The target is a surface antigen domain-containing protein from Roseateles, possibly a single domain of it: MTLGPPAQAAGWIAALKNTPAESFDDEDLQMFLAAGVKALNAEGTPEVVNWSNPATGAAGRFKELRRTETKDGRTCKRLQIWVSMKKWGEKSSVWMACKSEQGRWGLAAAK

The starting design is a helical minibinder of 76 residues: SDYKEFAKGAIEALRNNADFFNMAIAYKVARFHTRQLKKESSDDPKKRAQLDRILELLENGEFEDAQREFEKFLSQ

Predicted complex (target, then binder):
């Protein structure tokens, strides 16, 4: 069952406060994205890509789990993503990212 | 630019996810890249207003409407 977002605007964002990613400032997010792109662009043996921001305590890592191909021929990678914030501990999830016809990576829906 | 691809994917993830950790990531990604598109549209008040509307819809949790408005933006 897909749980929809809360009906109230303040309610749905407030529900995010108990996650490490909600505390990211723009610098944290840029470091997160840069590490993700580095993991996506890696060829050959997958490596764990770490990032951290000592100013905020945000940190994380990316690990490619596998490479797949969609029915329409696009290359996709499944990534395990870990995110931590000093106060919140570490959380992880699996995301899929797929390469467009222009050769640019974009996030697909998390599962 | 890759801002469009990341924003599109993140908004789609918001529509399809119930896990709050995943939604927090997707929201931050969608908001950041939509803001970057707005910065790239400094000379286009109509695009800036459209992107502001998308940002408001995301903040309000109206993800289906946000996706629809973003697809309109992309078709321009």
């Amino acid at each position: 069952m897909t749980l929809g977002p809360p009906a109230q605007a303040a309610g749905w964002i407030a529900a995010l406060k108990n996650t490490p990613a909600e505390s990211f400032d723009d610098e944290d997010l840029q470091m997160f994205l840069a590490a993700g792109v580095k993991a996506l662009n890696a060829e050959g043996t997958p490596e764990v890509v770490n990032w951290s921001n000592p100013a905020t305590g945000a940190a994380g890592r990316f690990k490619e789990l596998r490479r797949t191909e969609t029915k329409d021929g696009r290359t996709c990678k499944r990534l395990q993503i870990w995110v931590s914030m000093k106060k919140w501990g570490e959380k992880s999830s699996v995301w899929m990212a797929c390469k467009s016809e222009q050769g640019r990576w974009g996030l697909a829906a998390a599962k | 630019s890759d801002y469009k691809e990341f924003a599109k994917g993140a908004i789609e993830a918001l529509r399809n996810n119930a896990d709050f950790f995943n939604m927090a990531i997707a929201y931050k990604v969608a908001r950041f890249h939509t803001r970057q598109l707005k910065k790239e549209s400094s000379d286009d008040p109509k695009k800036r207003a459209q992107l502001d509307r998308i940002l408001e819809l995301l903040e309000n949790g109206e993800f289906e409407d946000a996706q629809r408005e973003f697809e309109k933006f992309l078709s321009q």

On the target, the site spans a largely helical stretch, including Trp12, Leu16, Leu29 and Leu33, and strands bearing Ser93, Trp95 and Leu107. All structures and effects on binding here are a prediction model's presumably reasonable guesses, not measurements.

Mutations are always in the binder. Each mutant is made from the incumbent, the best design so far, and is discarded unless it ranks better.

Problem. What happens when I25F and F32M are made together in helix 2?

Solution. The mutant ranks far worse, with no reliable pose. In the incumbent, Ile25 rests against the target's Phe32 and Trp95, while the binder's own Phe32 covers target Leu29, Gln30 and Leu33. A ring may crowd the first spot, or a flexible methionine may cover the second poorly; the pair does not tell us which.

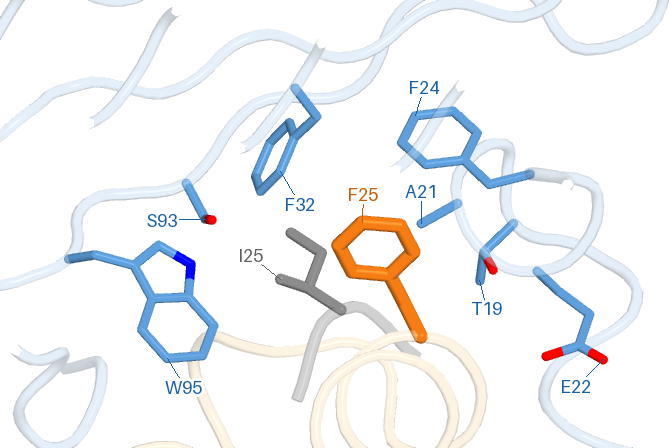
I25F near target Phe24, Phe32 and Trp95, laid onto the incumbent's pose, with the old side chain gray, the new one orange and target residues blue. In every panel, a dashed line is a polar contact in that particular model; the description keeps to bonds found in a majority of the models.

Problem. How does Y27F, also in helix 2, fare?

Solution. It comes out behind in the prediction. Tyr27 lies against the target's Trp12 and Ile13, and with phenylalanine the placement becomes uncertain. Only the hydroxyl is removed, so it seems to matter, although it makes no identified hydrogen bond to the target.

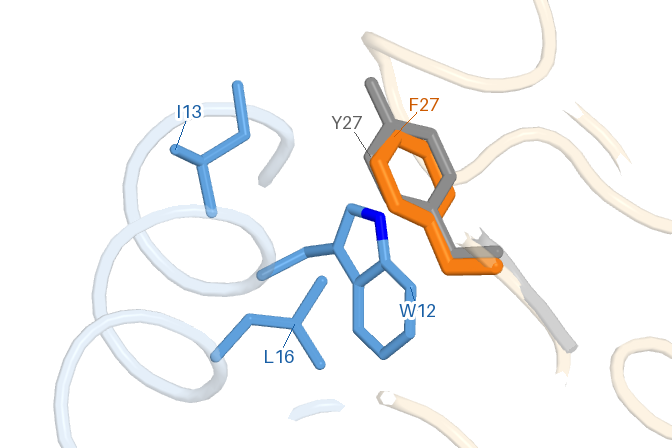
Y27F beside target Trp12, Ile13 and Leu16.

Problem. What does A13F do in helix 1?

Solution. The modelled interaction gets weaker. Ala13 packs its methyl group against the target's Trp95, whereas the mutant finds no convincing fit. Two aromatic rings can stack well, but a gap that suits alanine probably has no room for the second.

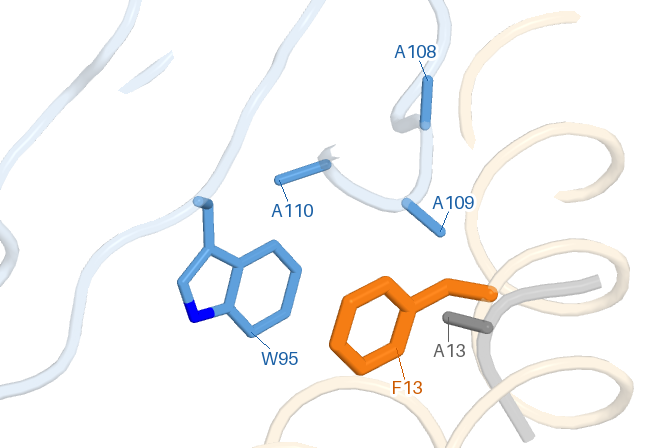
A13F with target Trp95, Ala108, Ala109 and Ala110.

Problem. What is the effect of E59N in helix 3?

Solution. It is expected to reduce affinity, and the pose is unsure. Glu59 hydrogen-bonds to the target's Trp12 through its backbone and also leans on target Ile13. Asparagine has the same backbone, but its shorter side chain may miss Ile13, and it is generally less favorable in a helix.

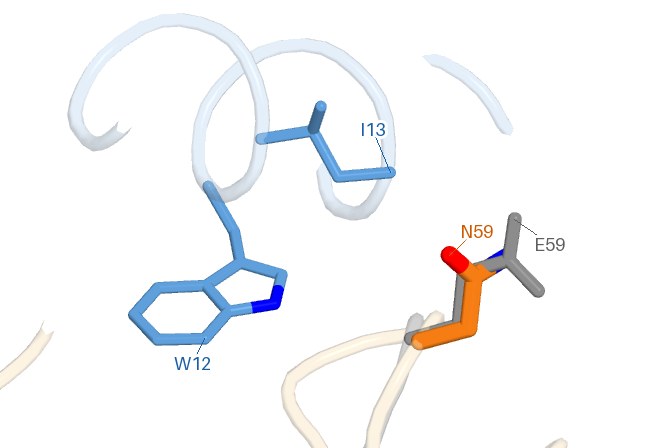
E59N next to target Trp12 and Ile13.

Problem. And if helix 3 takes L58N and E59T together?

Solution. This mutant ranks worse and cannot be placed reliably. The backbones of Leu58 and Glu59 both hydrogen-bond to the target's Trp12. Asparagine and threonine favor helices less than the residues they replace, so either could disturb that geometry.

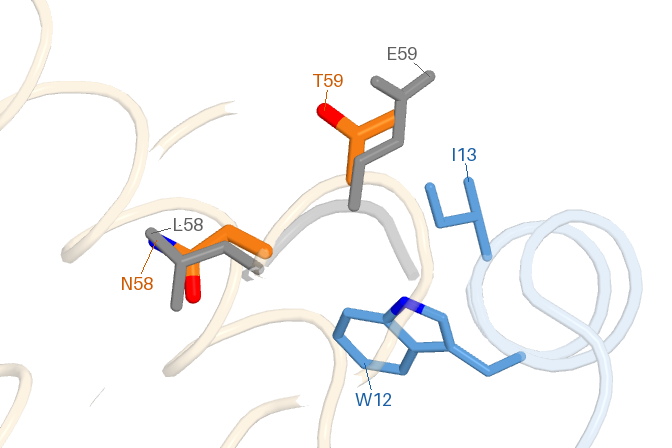
L58N and E59T, laid onto the incumbent's pose, with target Trp12 and Ile13.

Problem. What comes of A18H, in the loop between helices 1 and 2?

Solution. It comes out ahead in the prediction and becomes the incumbent. Neither alanine nor histidine keeps a steady contact with the target, and the binder's Phe21 loses its packing on target Pro20. The contacts do not explain the gain; an effect on the loop's shape is one possibility.

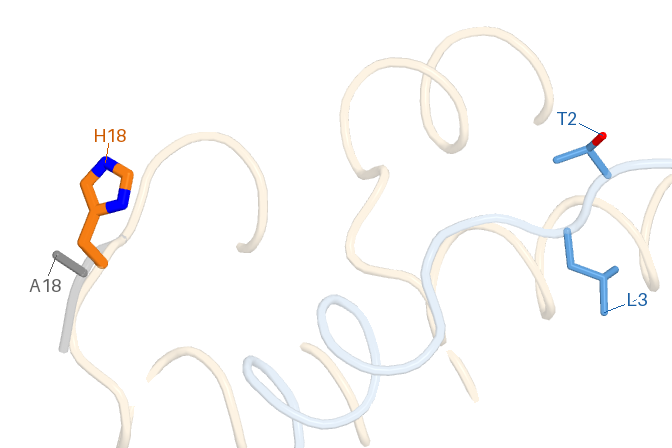
A18H with target Thr2 and Leu3.

Problem. With His18 in place, how do H33Q in helix 2 and N60Q in helix 3 fare?

Solution. The pair is expected to enhance affinity greatly, and both mutations join His18 in the incumbent. His33 packs on the target's Leu33, but Gln33 has no lasting target contact. Asn60 grazes target Ala9 and Trp12, and Gln60 grazes only Trp12.

The new contacts appear elsewhere: the binder's Tyr3 now hydrogen-bonds to target Gln30 and packs on Leu33 and Val37, while the binder's Asp2 leaves target Arg104. The N-terminus may have settled into a better position, though neither mutation can be credited alone.

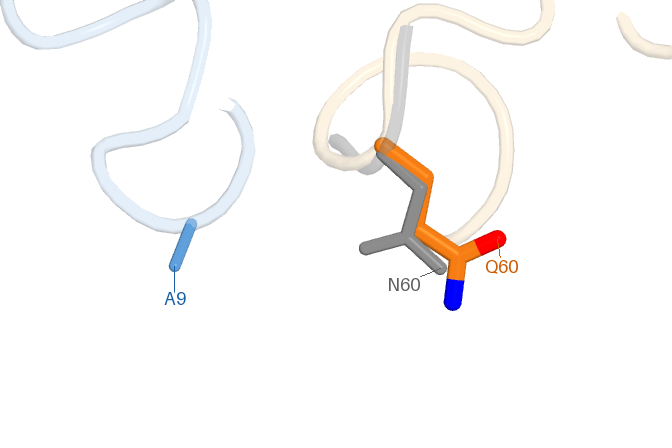
N60Q near target Ala9.

Problem. What does F32I do in helix 2?

Solution. The modelled interaction gets much weaker. The binder's Phe32 spreads over the target's Asp26, Leu29, Gln30 and Leu33, and the isoleucine mutant has no dependable pose. A smaller, β-branched side chain probably cannot cover the same surface.

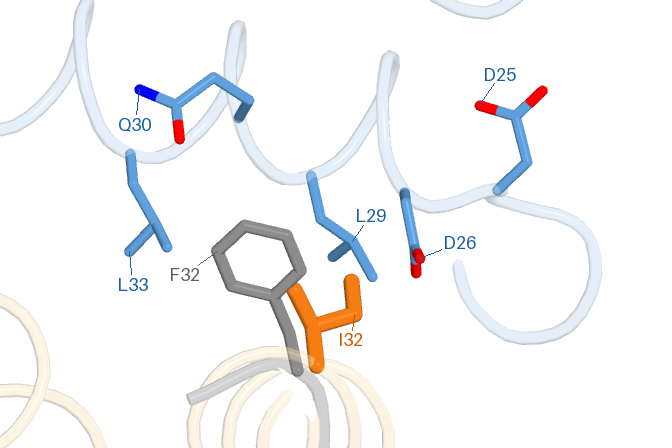
F32I, laid onto the incumbent's pose, by target Asp26, Leu29, Gln30 and Leu33.

Problem. Where does a mutant with A10V in helix 1 and K28E in helix 2 rank?

Solution. It ranks far worse, and its placement is doubtful. Ala10 only brushes the target's Leu107. Lys28 hydrogen-bonds to the backbone of target Glu22 and Phe24 and packs on Glu22 and Leu29. Glutamate cannot donate those bonds and brings negative charge to an acidic stretch, a plausible cause, although valine's bulk may also contribute.

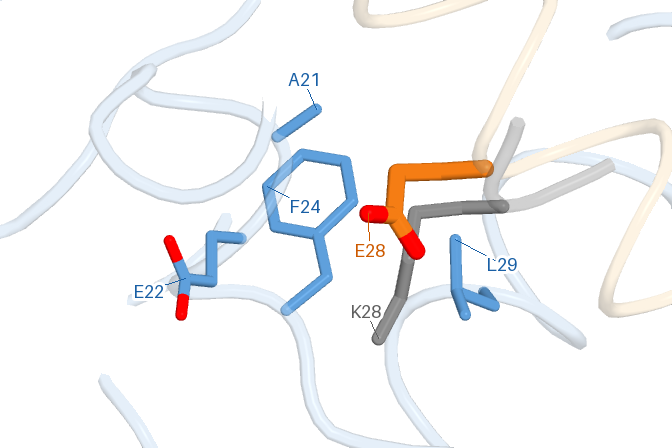
K28E among target Ala21, Glu22, Phe24 and Leu29.

Problem. What follows from Y3W near the N-terminus, combined with A26G in helix 2?

Solution. The mutant comes out far behind in the prediction, without a settled pose. Tryptophan is larger and lacks the hydroxyl, so it may not reproduce Tyr3's hold on the target's Gln30, Leu33 and Val37. Ala26 has only a glancing contact with target Trp95, but glycine could loosen the helix. Either change might be responsible.

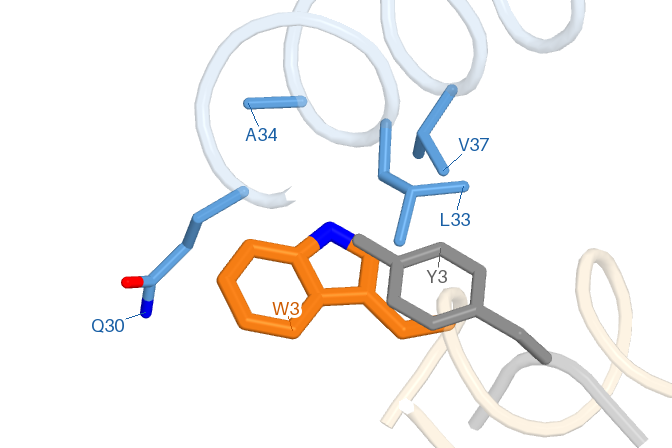
Y3W alongside target Gln30, Leu33, Ala34 and Val37.

Problem. How does F32L in helix 2 compare with the incumbent?

Solution. It is expected to reduce affinity sharply, again leaving no trustworthy pose. Leucine is hydrophobic and comfortable in a helix, so β-branching cannot explain both this result and F32I. The target patch around Leu29, Gln30 and Leu33 seems to need the broad, flat face of a ring.

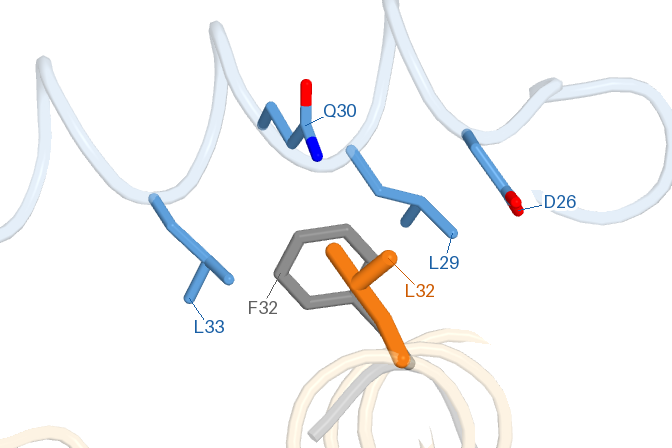
F32L facing target Asp26, Leu29, Gln30 and Leu33.

Problem. What happens with F6Y in helix 1 and M23A in helix 2?

Solution. The modelled interaction weakens greatly, and no clear fit emerges. Phe6 nestles among the target's Leu33, Val37, Leu40, Trp105, Gly106 and Leu107, a greasy pocket where a hydroxyl could be costly to bury. Met23 packs on target Trp12, which alanine may not reach. The two possible costs cannot be separated here.

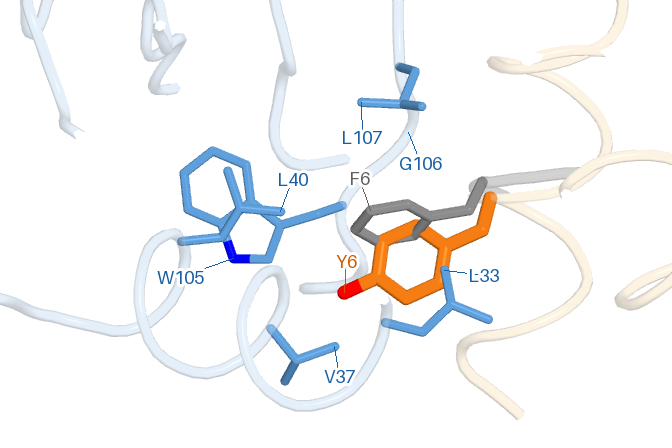
F6Y amid target Leu33, Val37, Leu40, Trp105 and Leu107.

Problem. How do N22T in helix 2 and G61H, in the loop after helix 3, fare together?

Solution. They rank far worse, with the pose in doubt. Asn22 hydrogen-bonds to the target's Ser93 and packs on Trp95, and threonine may be too short to do likewise. Gly61 just skims target Trp12, but glycine after a helix often takes a conformation that other residues resist. Either could account for the loss.

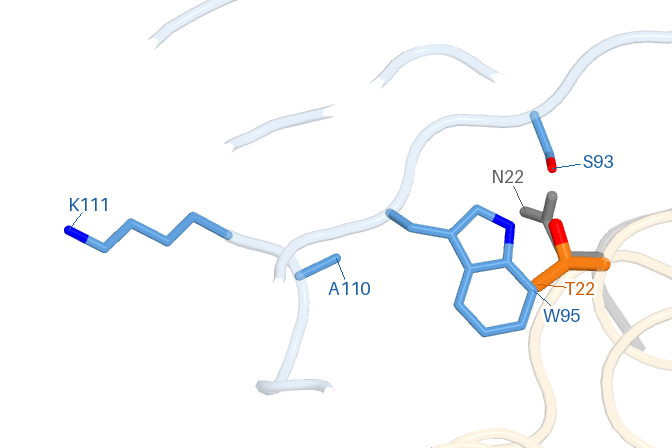
N22T near target Ser93, Trp95 and Ala110.

Problem. What does E5D do in helix 1?

Solution. It falls far behind in the prediction. Glu5 lightly touches the target strand from Arg104 to Leu107, and Asp5 forms a salt bridge with Arg104. Meanwhile the binder's Tyr3 loses target Gln30 and Val37, and its Phe6 loses target Leu107. The shorter acid may shift this end of the helix, gaining a charge pair at the expense of more valuable contacts.

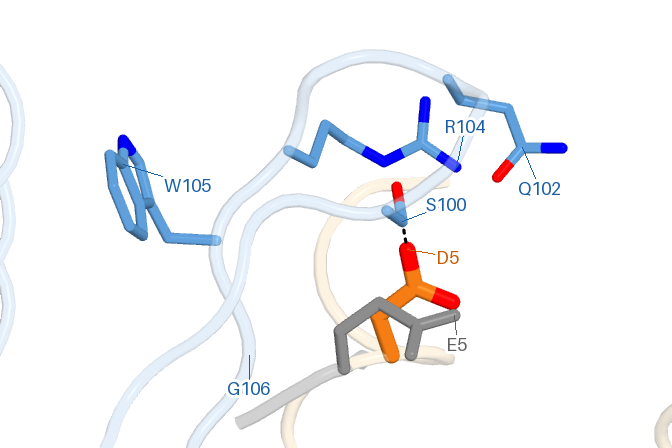
E5D with target Arg104, Trp105 and Gly106.

Problem. What is the effect of A24R in helix 2?

Solution. Predicted affinity drops steeply. Ala24 tucks against the target's Leu16 and Thr19, and the arginine mutant cannot be positioned with confidence. Although target Glu22 is nearby, the space is probably too tight for a long, charged side chain.

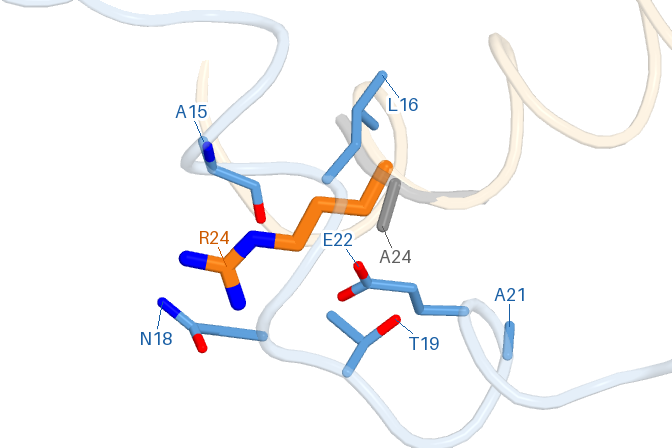
A24R near target Leu16, Thr19 and Glu22.

Problem. What comes of F63Q in helix 4?

Solution. The mutant ranks far worse and has no firm placement. Phe63 packs on the target's Trp12, as do the binder's Leu14, Met23 and Tyr27. A polar amide likely leaves that hydrophobic enclosure incomplete, and it may weaken the binder's own core too.

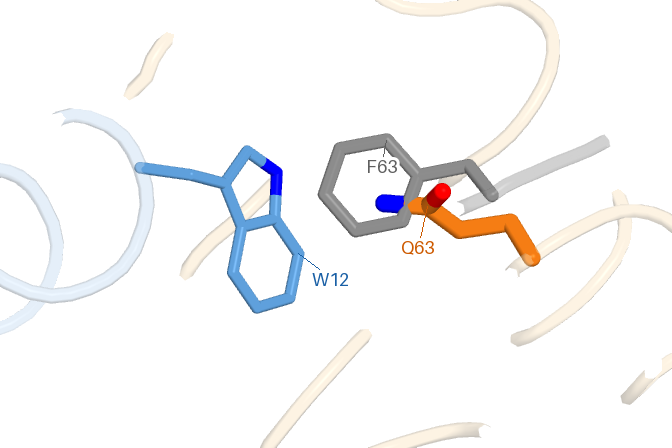
F63Q beside target Trp12.

Problem. What about A26N in helix 2 together with F63L in helix 4?

Solution. The modelled interaction gets much weaker, and the pose is unreliable. Leucine stays hydrophobic but offers the target's Trp12 less surface than Phe63 does. Asparagine adds bulk and polarity where Ala26 skirts target Trp95. Because they change together, this does not establish whether leucine alone would serve.

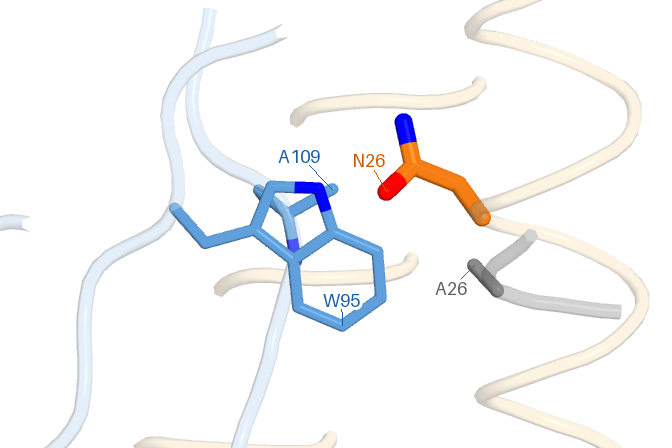
A26N by target Trp95 and Ala109.

Problem. How does A24L fare in helix 2?

Solution. It comes out far behind in the prediction, with no convincing pose to replace Ala24's fit against the target's Leu16 and Thr19. Since both a charged and a hydrophobic replacement lose, size is the likeliest common cause.

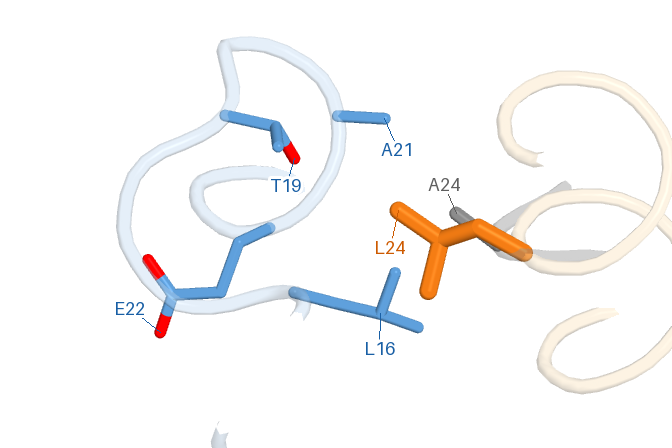
A24L with target Leu16, Thr19 and Glu22.

Problem. What do F20L and N22D do together in helix 2?

Solution. They are expected to reduce affinity greatly. Phe20 packs on the target's Ala15 and Leu16, while Leu20 keeps only Ala15. Asp22 retains Asn22's contacts with target Ser93 and Trp95, adding a hydrogen bond to Trp95 and packing on Ala110. However, the binder's Tyr3 lets go of target Leu33 and Val37. Lost hydrophobic packing may outweigh the new bond, but the blame cannot be assigned to either mutation.

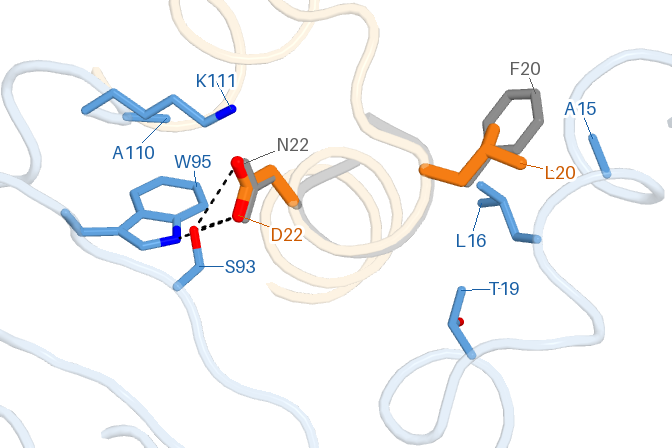
F20L and N22D with target Ala15, Leu16, Ser93, Trp95 and Ala110.

The best design overall carries A18H, H33Q and N60Q, ranks far better than the start and has a confidently predicted interface: SDYKEFAKGAIEALRNNHDFFNMAIAYKVARFQTRQLKKESSDDPKKRAQLDRILELLEQGEFEDAQREFEKFLSQ

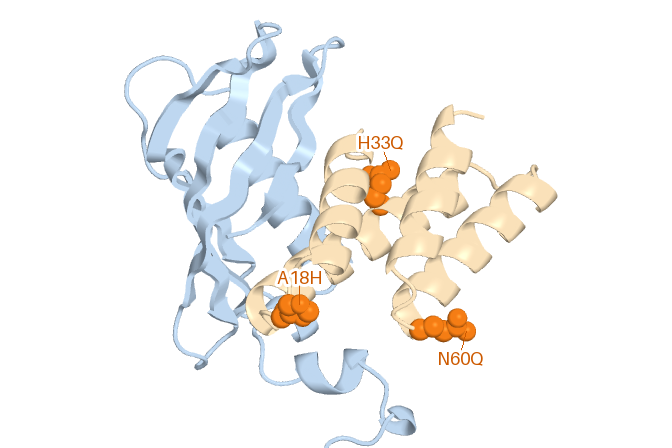
The final complex, with the target pale blue, the binder pale orange and side chains that differ from the start as orange spheres.

What does this target want from a binder? The predictions favor broad hydrophobic coverage, much of it aromatic. The target's Trp12 is enclosed by the binder's Leu14, Met23, Tyr27 and Phe63 and hydrogen-bonded by the backbone of Leu58 and Glu59. Single mutations support tyrosine at 27, glutamate at 59 and phenylalanine at 63, as well as phenylalanine at 32 over target Leu29 and Leu33. They also favor small side chains at binder positions 13 and 24, against target Trp95 and Leu16 respectively.

Other positions rest on modelled contacts or paired mutations, so their needs are less certain. The binder's Tyr3 and Phe6 cover the target around Leu33 and Val37, and its Phe20, Phe21 and Ile25 extend the packing. Polar anchors come from Asn22 to target Ser93, Lys28 to the target backbone at Glu22 and Phe24, and Arg35 to target Asp26.

The predictions favor keeping His18 and the Gln33 and Gln60 pair, although none holds the target directly. They argue against shrinking the aromatic residues, crowding the alanines, or accepting a new salt bridge or hydrogen bond when it comes with lost packing at the binder's N-terminus.